Q: The target is a Toprim domain-containing protein from Sporosarcina.

Target sequence: MKEQNNRGGPVVSDERVIIVEGGSDKKRLARILVEPVKIICTNGTVSPYRLEELLAPYEEHELFVFVDADEDGEKTRVLFKREFPEAIHLYTEKVYREVETTPYQVLATILQGADFKIRPEFLL

Starting binder: GFERTTRYAYILTDREGRVQFHNLPPSVKTYADAEREVREIHAAQADRFVAAHLVPVIQEREVQ

In silico complex, binder last:
């Protein structure tokens, strides 16, 4: 018989997806994160149709939106709030502007604050 | 609607460039209070740490 950590409730999926703007953002986050976190790029302007297409495989996943702290990023967040209101929004500071240019330690801190597992070289 | 929550963390950097991550208590609610707390924490350990960085951890999610 297989023994499980029994907390008295149903098993809940822990799989998570982070949505970023581009491939460089994805590379920076992948450097920090421990698998199995999926990282999906919008790669520019996103329509509702494009967004639904991108996210169709991930209906059971918890969604995190981690896009840039600029005008284009805010447009993407407005779309997500309308189309996927269950998504959780993570923010970098406006002084850094972009995920791509945010220092690794700051990114790691933000992700750890959202309960993501961080690779040991970014832990204190 | 959507609710924005903020909690505060900070990073201490030693003379060798190594960093430590720490959370402030959830009771610290404002940027100004968090900044003051981190400044005081750094000052109390200035012999060990050359820098301290406040990191706001901001999340936004739908409320029911």

All structures and changes in binding discussed here are computed, and none has been checked by experiment.

What does the binder edit I58V do?

A: I58, on the binder's third strand, rests against target Y91. Predicted affinity is essentially unchanged, so the starting design remains the reference. Valine still reaches Y91, which suggests that isoleucine's extra methyl group adds little.

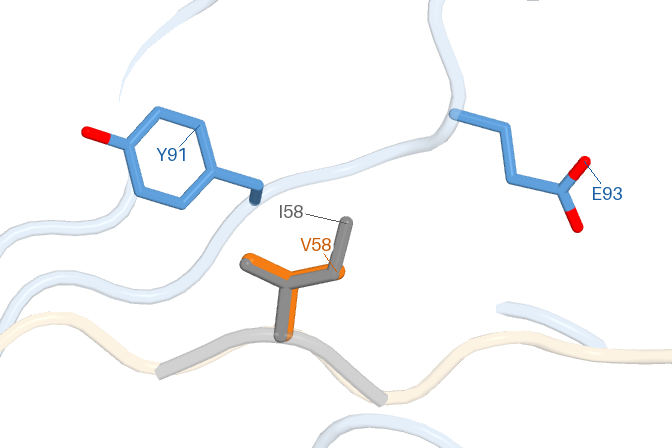
I58V near target Y91 and E93, with the old side chain gray, the new one orange and target residues blue. Only one of the repeated predictions is pictured each time, with dashes for its possible hydrogen bonds; only those that persist from model to model count as bonds in the text.

Q: What about F21I, on the second strand, where phenylalanine touches target T109 and Q112?

A: Predicted affinity rises sharply, and this candidate becomes the reference. Isoleucine keeps T109 and trades Q112 for target A108 and L123, while binder Q59 loses contact with target A114. A compact, branched side chain probably fits this largely nonpolar patch better than a broad ring.

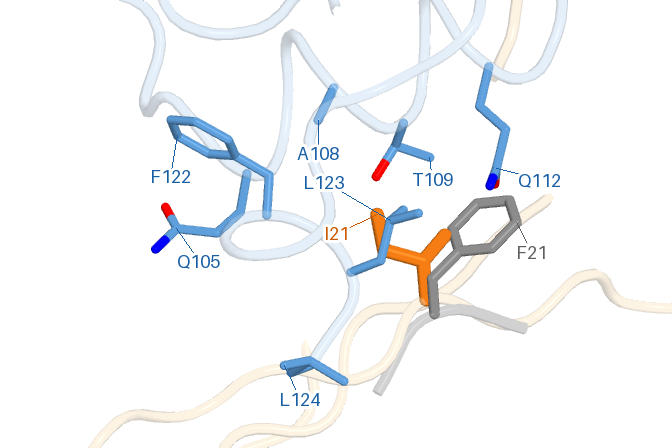
F21I among target A108, T109, Q112 and L123.

Q: And V19S/I58T?

A: Binder V19, on the second strand, shares a backbone hydrogen bond with target L124, and I58 lies against target Y91. The pair is predicted to bind more weakly than the reference. S19 only grazes target Q105, L123 and L124. T58 keeps Y91 and adds a backbone hydrogen bond to it, and binder V57 gains target I110. Losing nonpolar surface may outweigh these additions, but neither edit can be blamed alone.

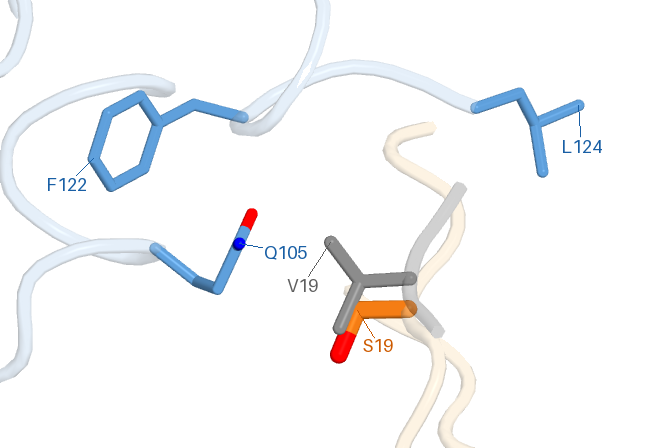
V19S beside target Q105, F122 and L124.

Q: How does R7K fare?

A: In the reference, R7 on the first strand has no persistent contact with the target. Predicted affinity holds level, and the reference stays. Lysine forms a hydrogen bond to the backbone of target G113, perhaps worth little because water competes for the same groups.

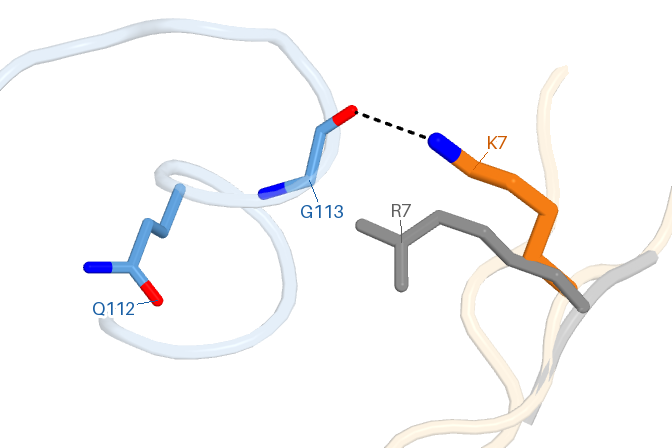
R7K near target Q112 and G113.

Q: What happens with I11D, also on the first strand?

A: I11 sits against Q105 and V106 in a target helix. The edit brings a large predicted loss. The binder cannot be placed with confidence, so its new contacts are unknown. Pressing a charge against a partly nonpolar surface is plausibly costly.

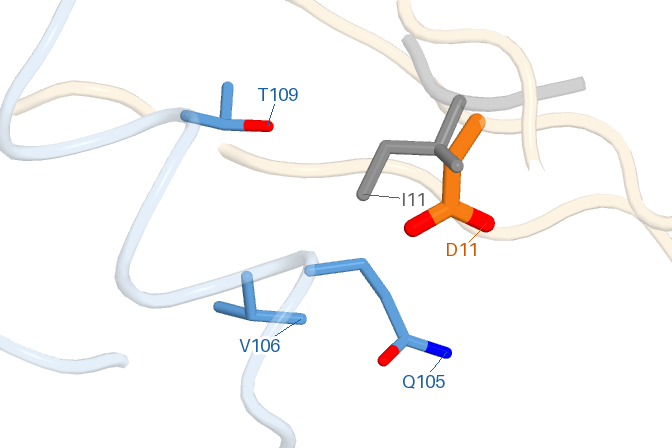
I11D with target Q105, V106 and T109.

Q: Binder I21 nestles among target A108, T109 and L123. What does I21Q do?

A: Predicted affinity falls. Glutamine retains only T109, and its polar amide seems a poor partner for the alanine and leucine.

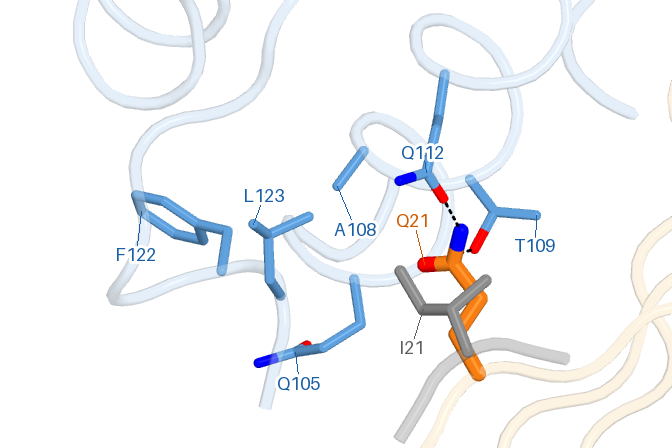
I21Q among target A108, T109 and L123.

Q: What about F2K/R61P?

A: F2, on the first strand, lies against target K81 and P85, while R61, on the third, meets target I88. This candidate is predicted to bind far more weakly, and no reliable arrangement of the complex emerges. Lysine removes an aromatic surface, and proline can disrupt a strand because it lacks a backbone amide hydrogen. Either or both could be responsible.

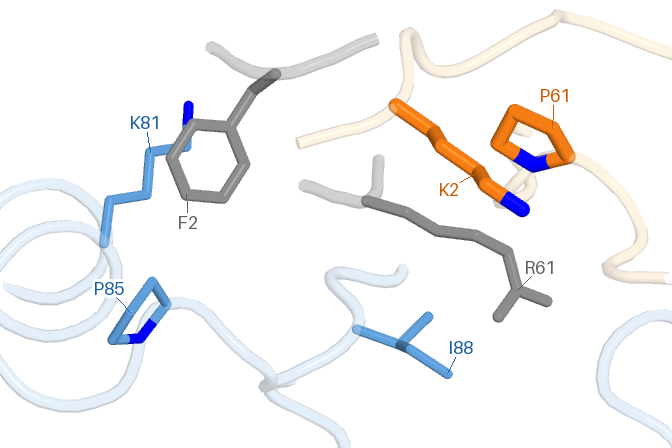
F2K/R61P laid onto the earlier design's pose, with target K81, P85 and I88.

Q: And Q59I, on the third strand?

A: Q59 touches target L90 and hydrogen-bonds to the backbone of target G113. The result is a predicted gain, so Q59I joins F21I in the reference. Isoleucine settles against target A114. Nearby, binder V57 gains target I110 and G113, and binder E60 now presses against target Y91. Closer nonpolar packing along the strand appears to repay the lost hydrogen bond.

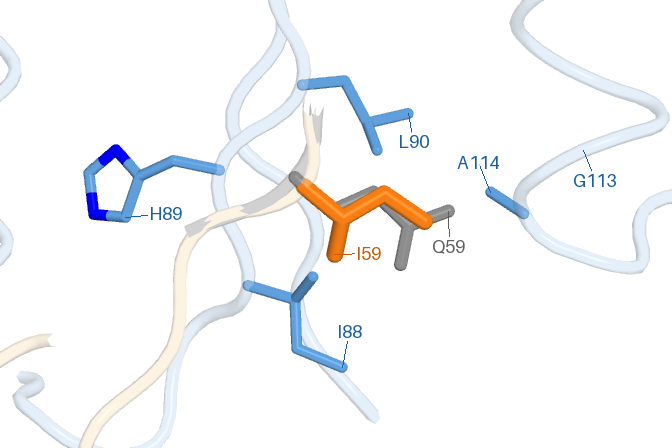
Q59I near target L90, G113 and A114.

Q: How does I11V/I21L compare?

A: I11 contacts target Q105 and V106, and I21 contacts target A108, T109 and L123. Predicted affinity falls steeply. V11 scarcely reaches Q105 and L21 keeps only T109, although binder I59 picks up target L90. Both replacements are hydrophobic, so size and shape probably matter here, though their separate costs are unknown.

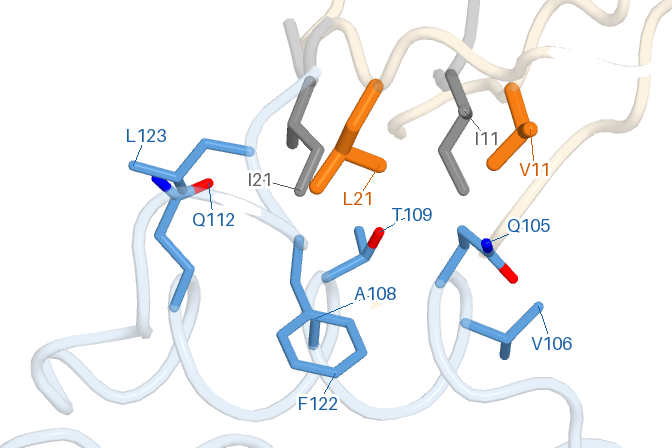
I11V/I21L facing target Q105, V106, A108, T109 and L123.

Q: What does E60Q change?

A: E60, on the third strand, forms a salt bridge with target K81 and a backbone hydrogen bond with target H89. It also rests on target Y91 and hydrogen-bonds to it. The edit gives a predicted loss. Glutamine hydrogen-bonds to all three but gives up the salt bridge and the packing on Y91. Binder I58 gains a backbone bond to Y91 and I59 reaches target L90, apparently too little to offset the missing charge.

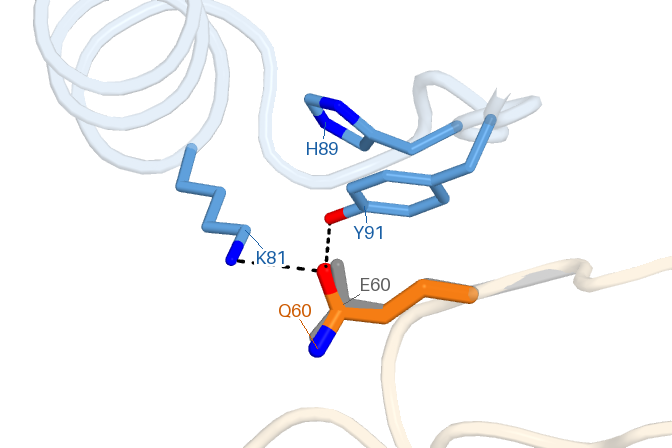
E60Q with target K81, H89 and Y91.

Q: And H53L/E60D?

A: H53, also on the third strand, hydrogen-bonds to target Y96, while E60 engages target K81, H89 and Y91. This candidate is predicted to bind more tightly, and both edits enter the reference. L53 only brushes target Y96 and V106, and D60 preserves all of glutamate's interactions. The contacts do not explain the gain, and neither edit can take sole credit.

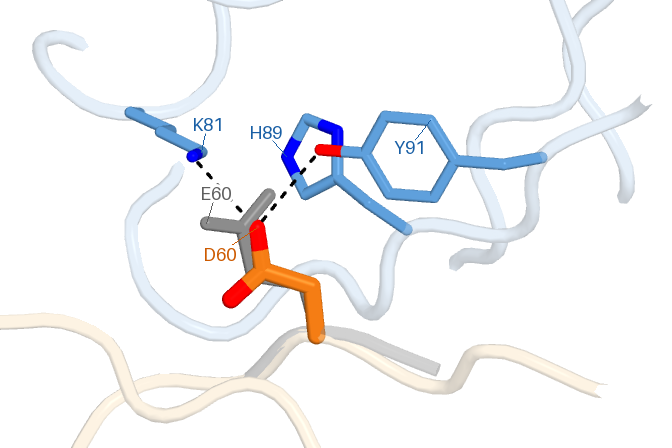
E60D with target K81, H89 and Y91.

Q: What does F2K do alone, replacing the ring that lies on target K81 and P85?

A: Predicted affinity falls. K2 hardly touches K81, and binder E62 loses its contact with P85. The ring probably suits the proline and the hydrocarbon stem of K81, whereas lysine brings like charges together.

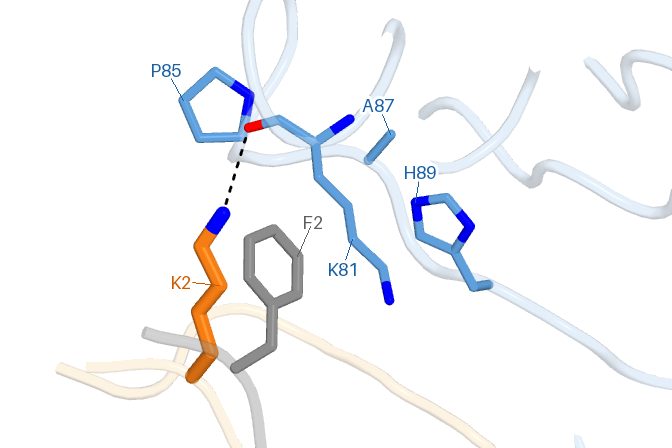
F2K near target K81 and P85.

Q: How about I11L, at the position facing target Q105 and V106?

A: It is predicted to bind more weakly. Leucine touches both residues, but binder V19 loses contact with target L123. Moving the branch point may subtly shift how the neighbouring strands sit on the target.

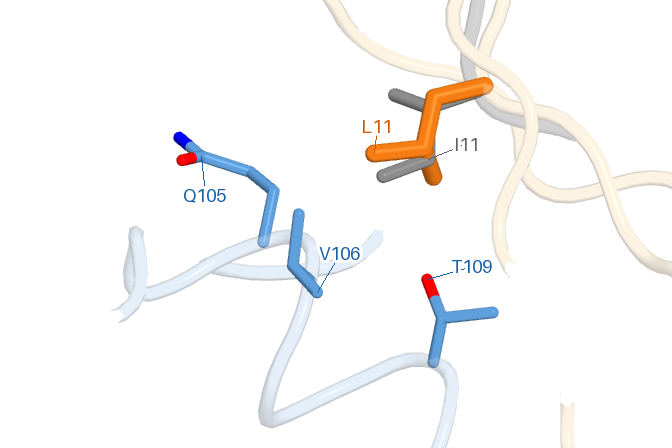
I11L beside target Q105, V106 and T109.

Q: What comes of F2I/D60Y?

A: F2 covers target K81 and P85, and D60 pairs with that same lysine while bonding to target H89 and Y91. The predicted loss is large. The modelled placement is too uncertain to assign contacts. Removing the ring at one position and replacing a small acid with bulky tyrosine at the other could both contribute.

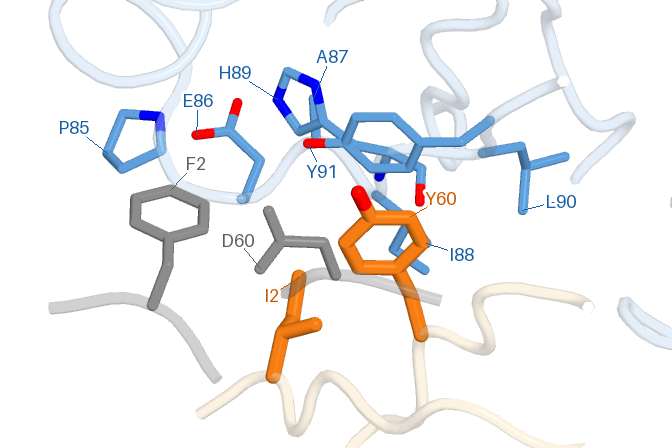
F2I/D60Y laid onto the earlier design's pose, with target P85 through Y91.

Q: And V55S, where the third strand meets target V106 and T109?

A: Predicted affinity falls. Serine keeps T109 but loses V106, probably because it is too small and polar to cover that hydrophobic side chain.

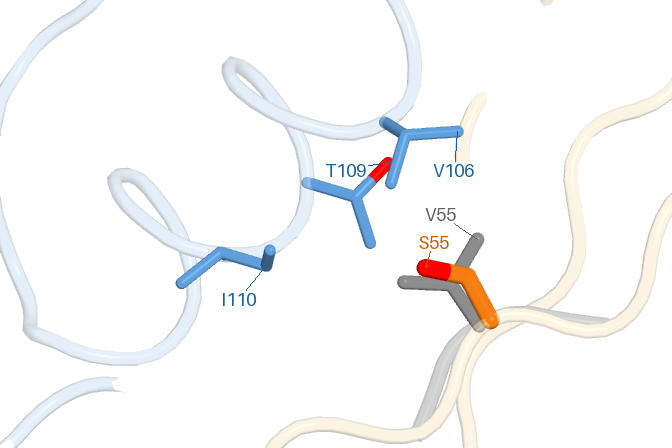
V55S near target V106, T109 and I110.

Q: What does I11Q do in place of the isoleucine against target Q105 and V106?

A: It brings a large predicted loss. Glutamine touches Q105 and hydrogen-bonds to its backbone and to target T109. However, binder positions 11 and 55 both lose V106, and binder R18 and V19 lose target L124 and L123, respectively. The new polar bonds seem unable to replace that nonpolar packing.

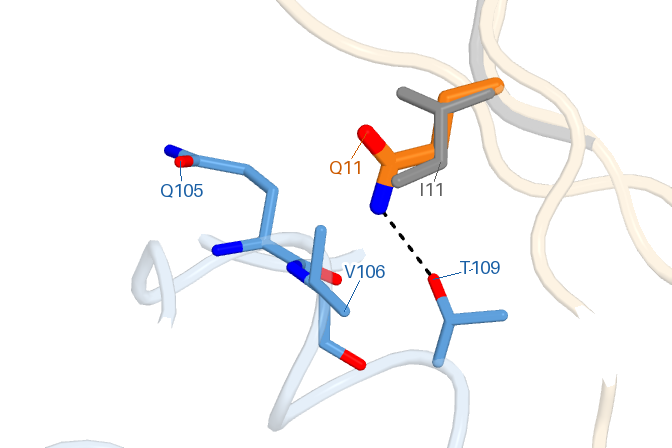
I11Q with target Q105, V106 and T109.

Q: Which candidate ranks highest overall?

A: The reference carrying F21I/H53L/Q59I/E60D. It is predicted to bind far more tightly than the start, and its interface is modelled with confidence.

Its sequence: GFERTTRYAYILTDREGRVQIHNLPPSVKTYADAEREVREIHAAQADRFVAALLVPVIIDREVQ

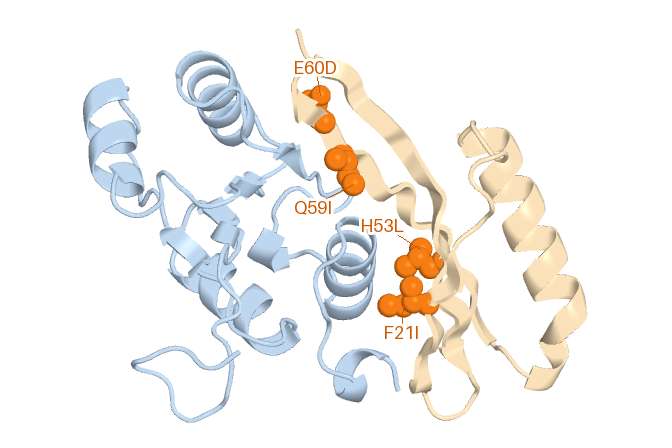
The final complex, with the target pale blue, the binder pale orange and side chains that differ from the start as orange spheres.

Q: What does this target want from a binder?

A: The predictions favor closely fitted hydrophobic side chains against the target's helical surface: binder I11 on target Q105 and V106, I21 on A108, T109 and L123, V55 on V106 and T109, and I59 on A114. Shape appears to count, since even leucine at position 11 lowers predicted affinity.

Along the target's strand, they favor an acid at binder position 60, pairing with target K81 and bonding to Y91 while its backbone meets H89. Nearby, they favor phenylalanine at binder position 2, against target K81 and P85. Binder position 58 tolerates valine, and position 7 lysine.

They disfavor polar replacements at binder positions 11, 21 and 55, phenylalanine at 21, lysine at 2 and loss of the charge at 60. An added hydrogen bond is not expected to help when it costs well-fitted nonpolar contact.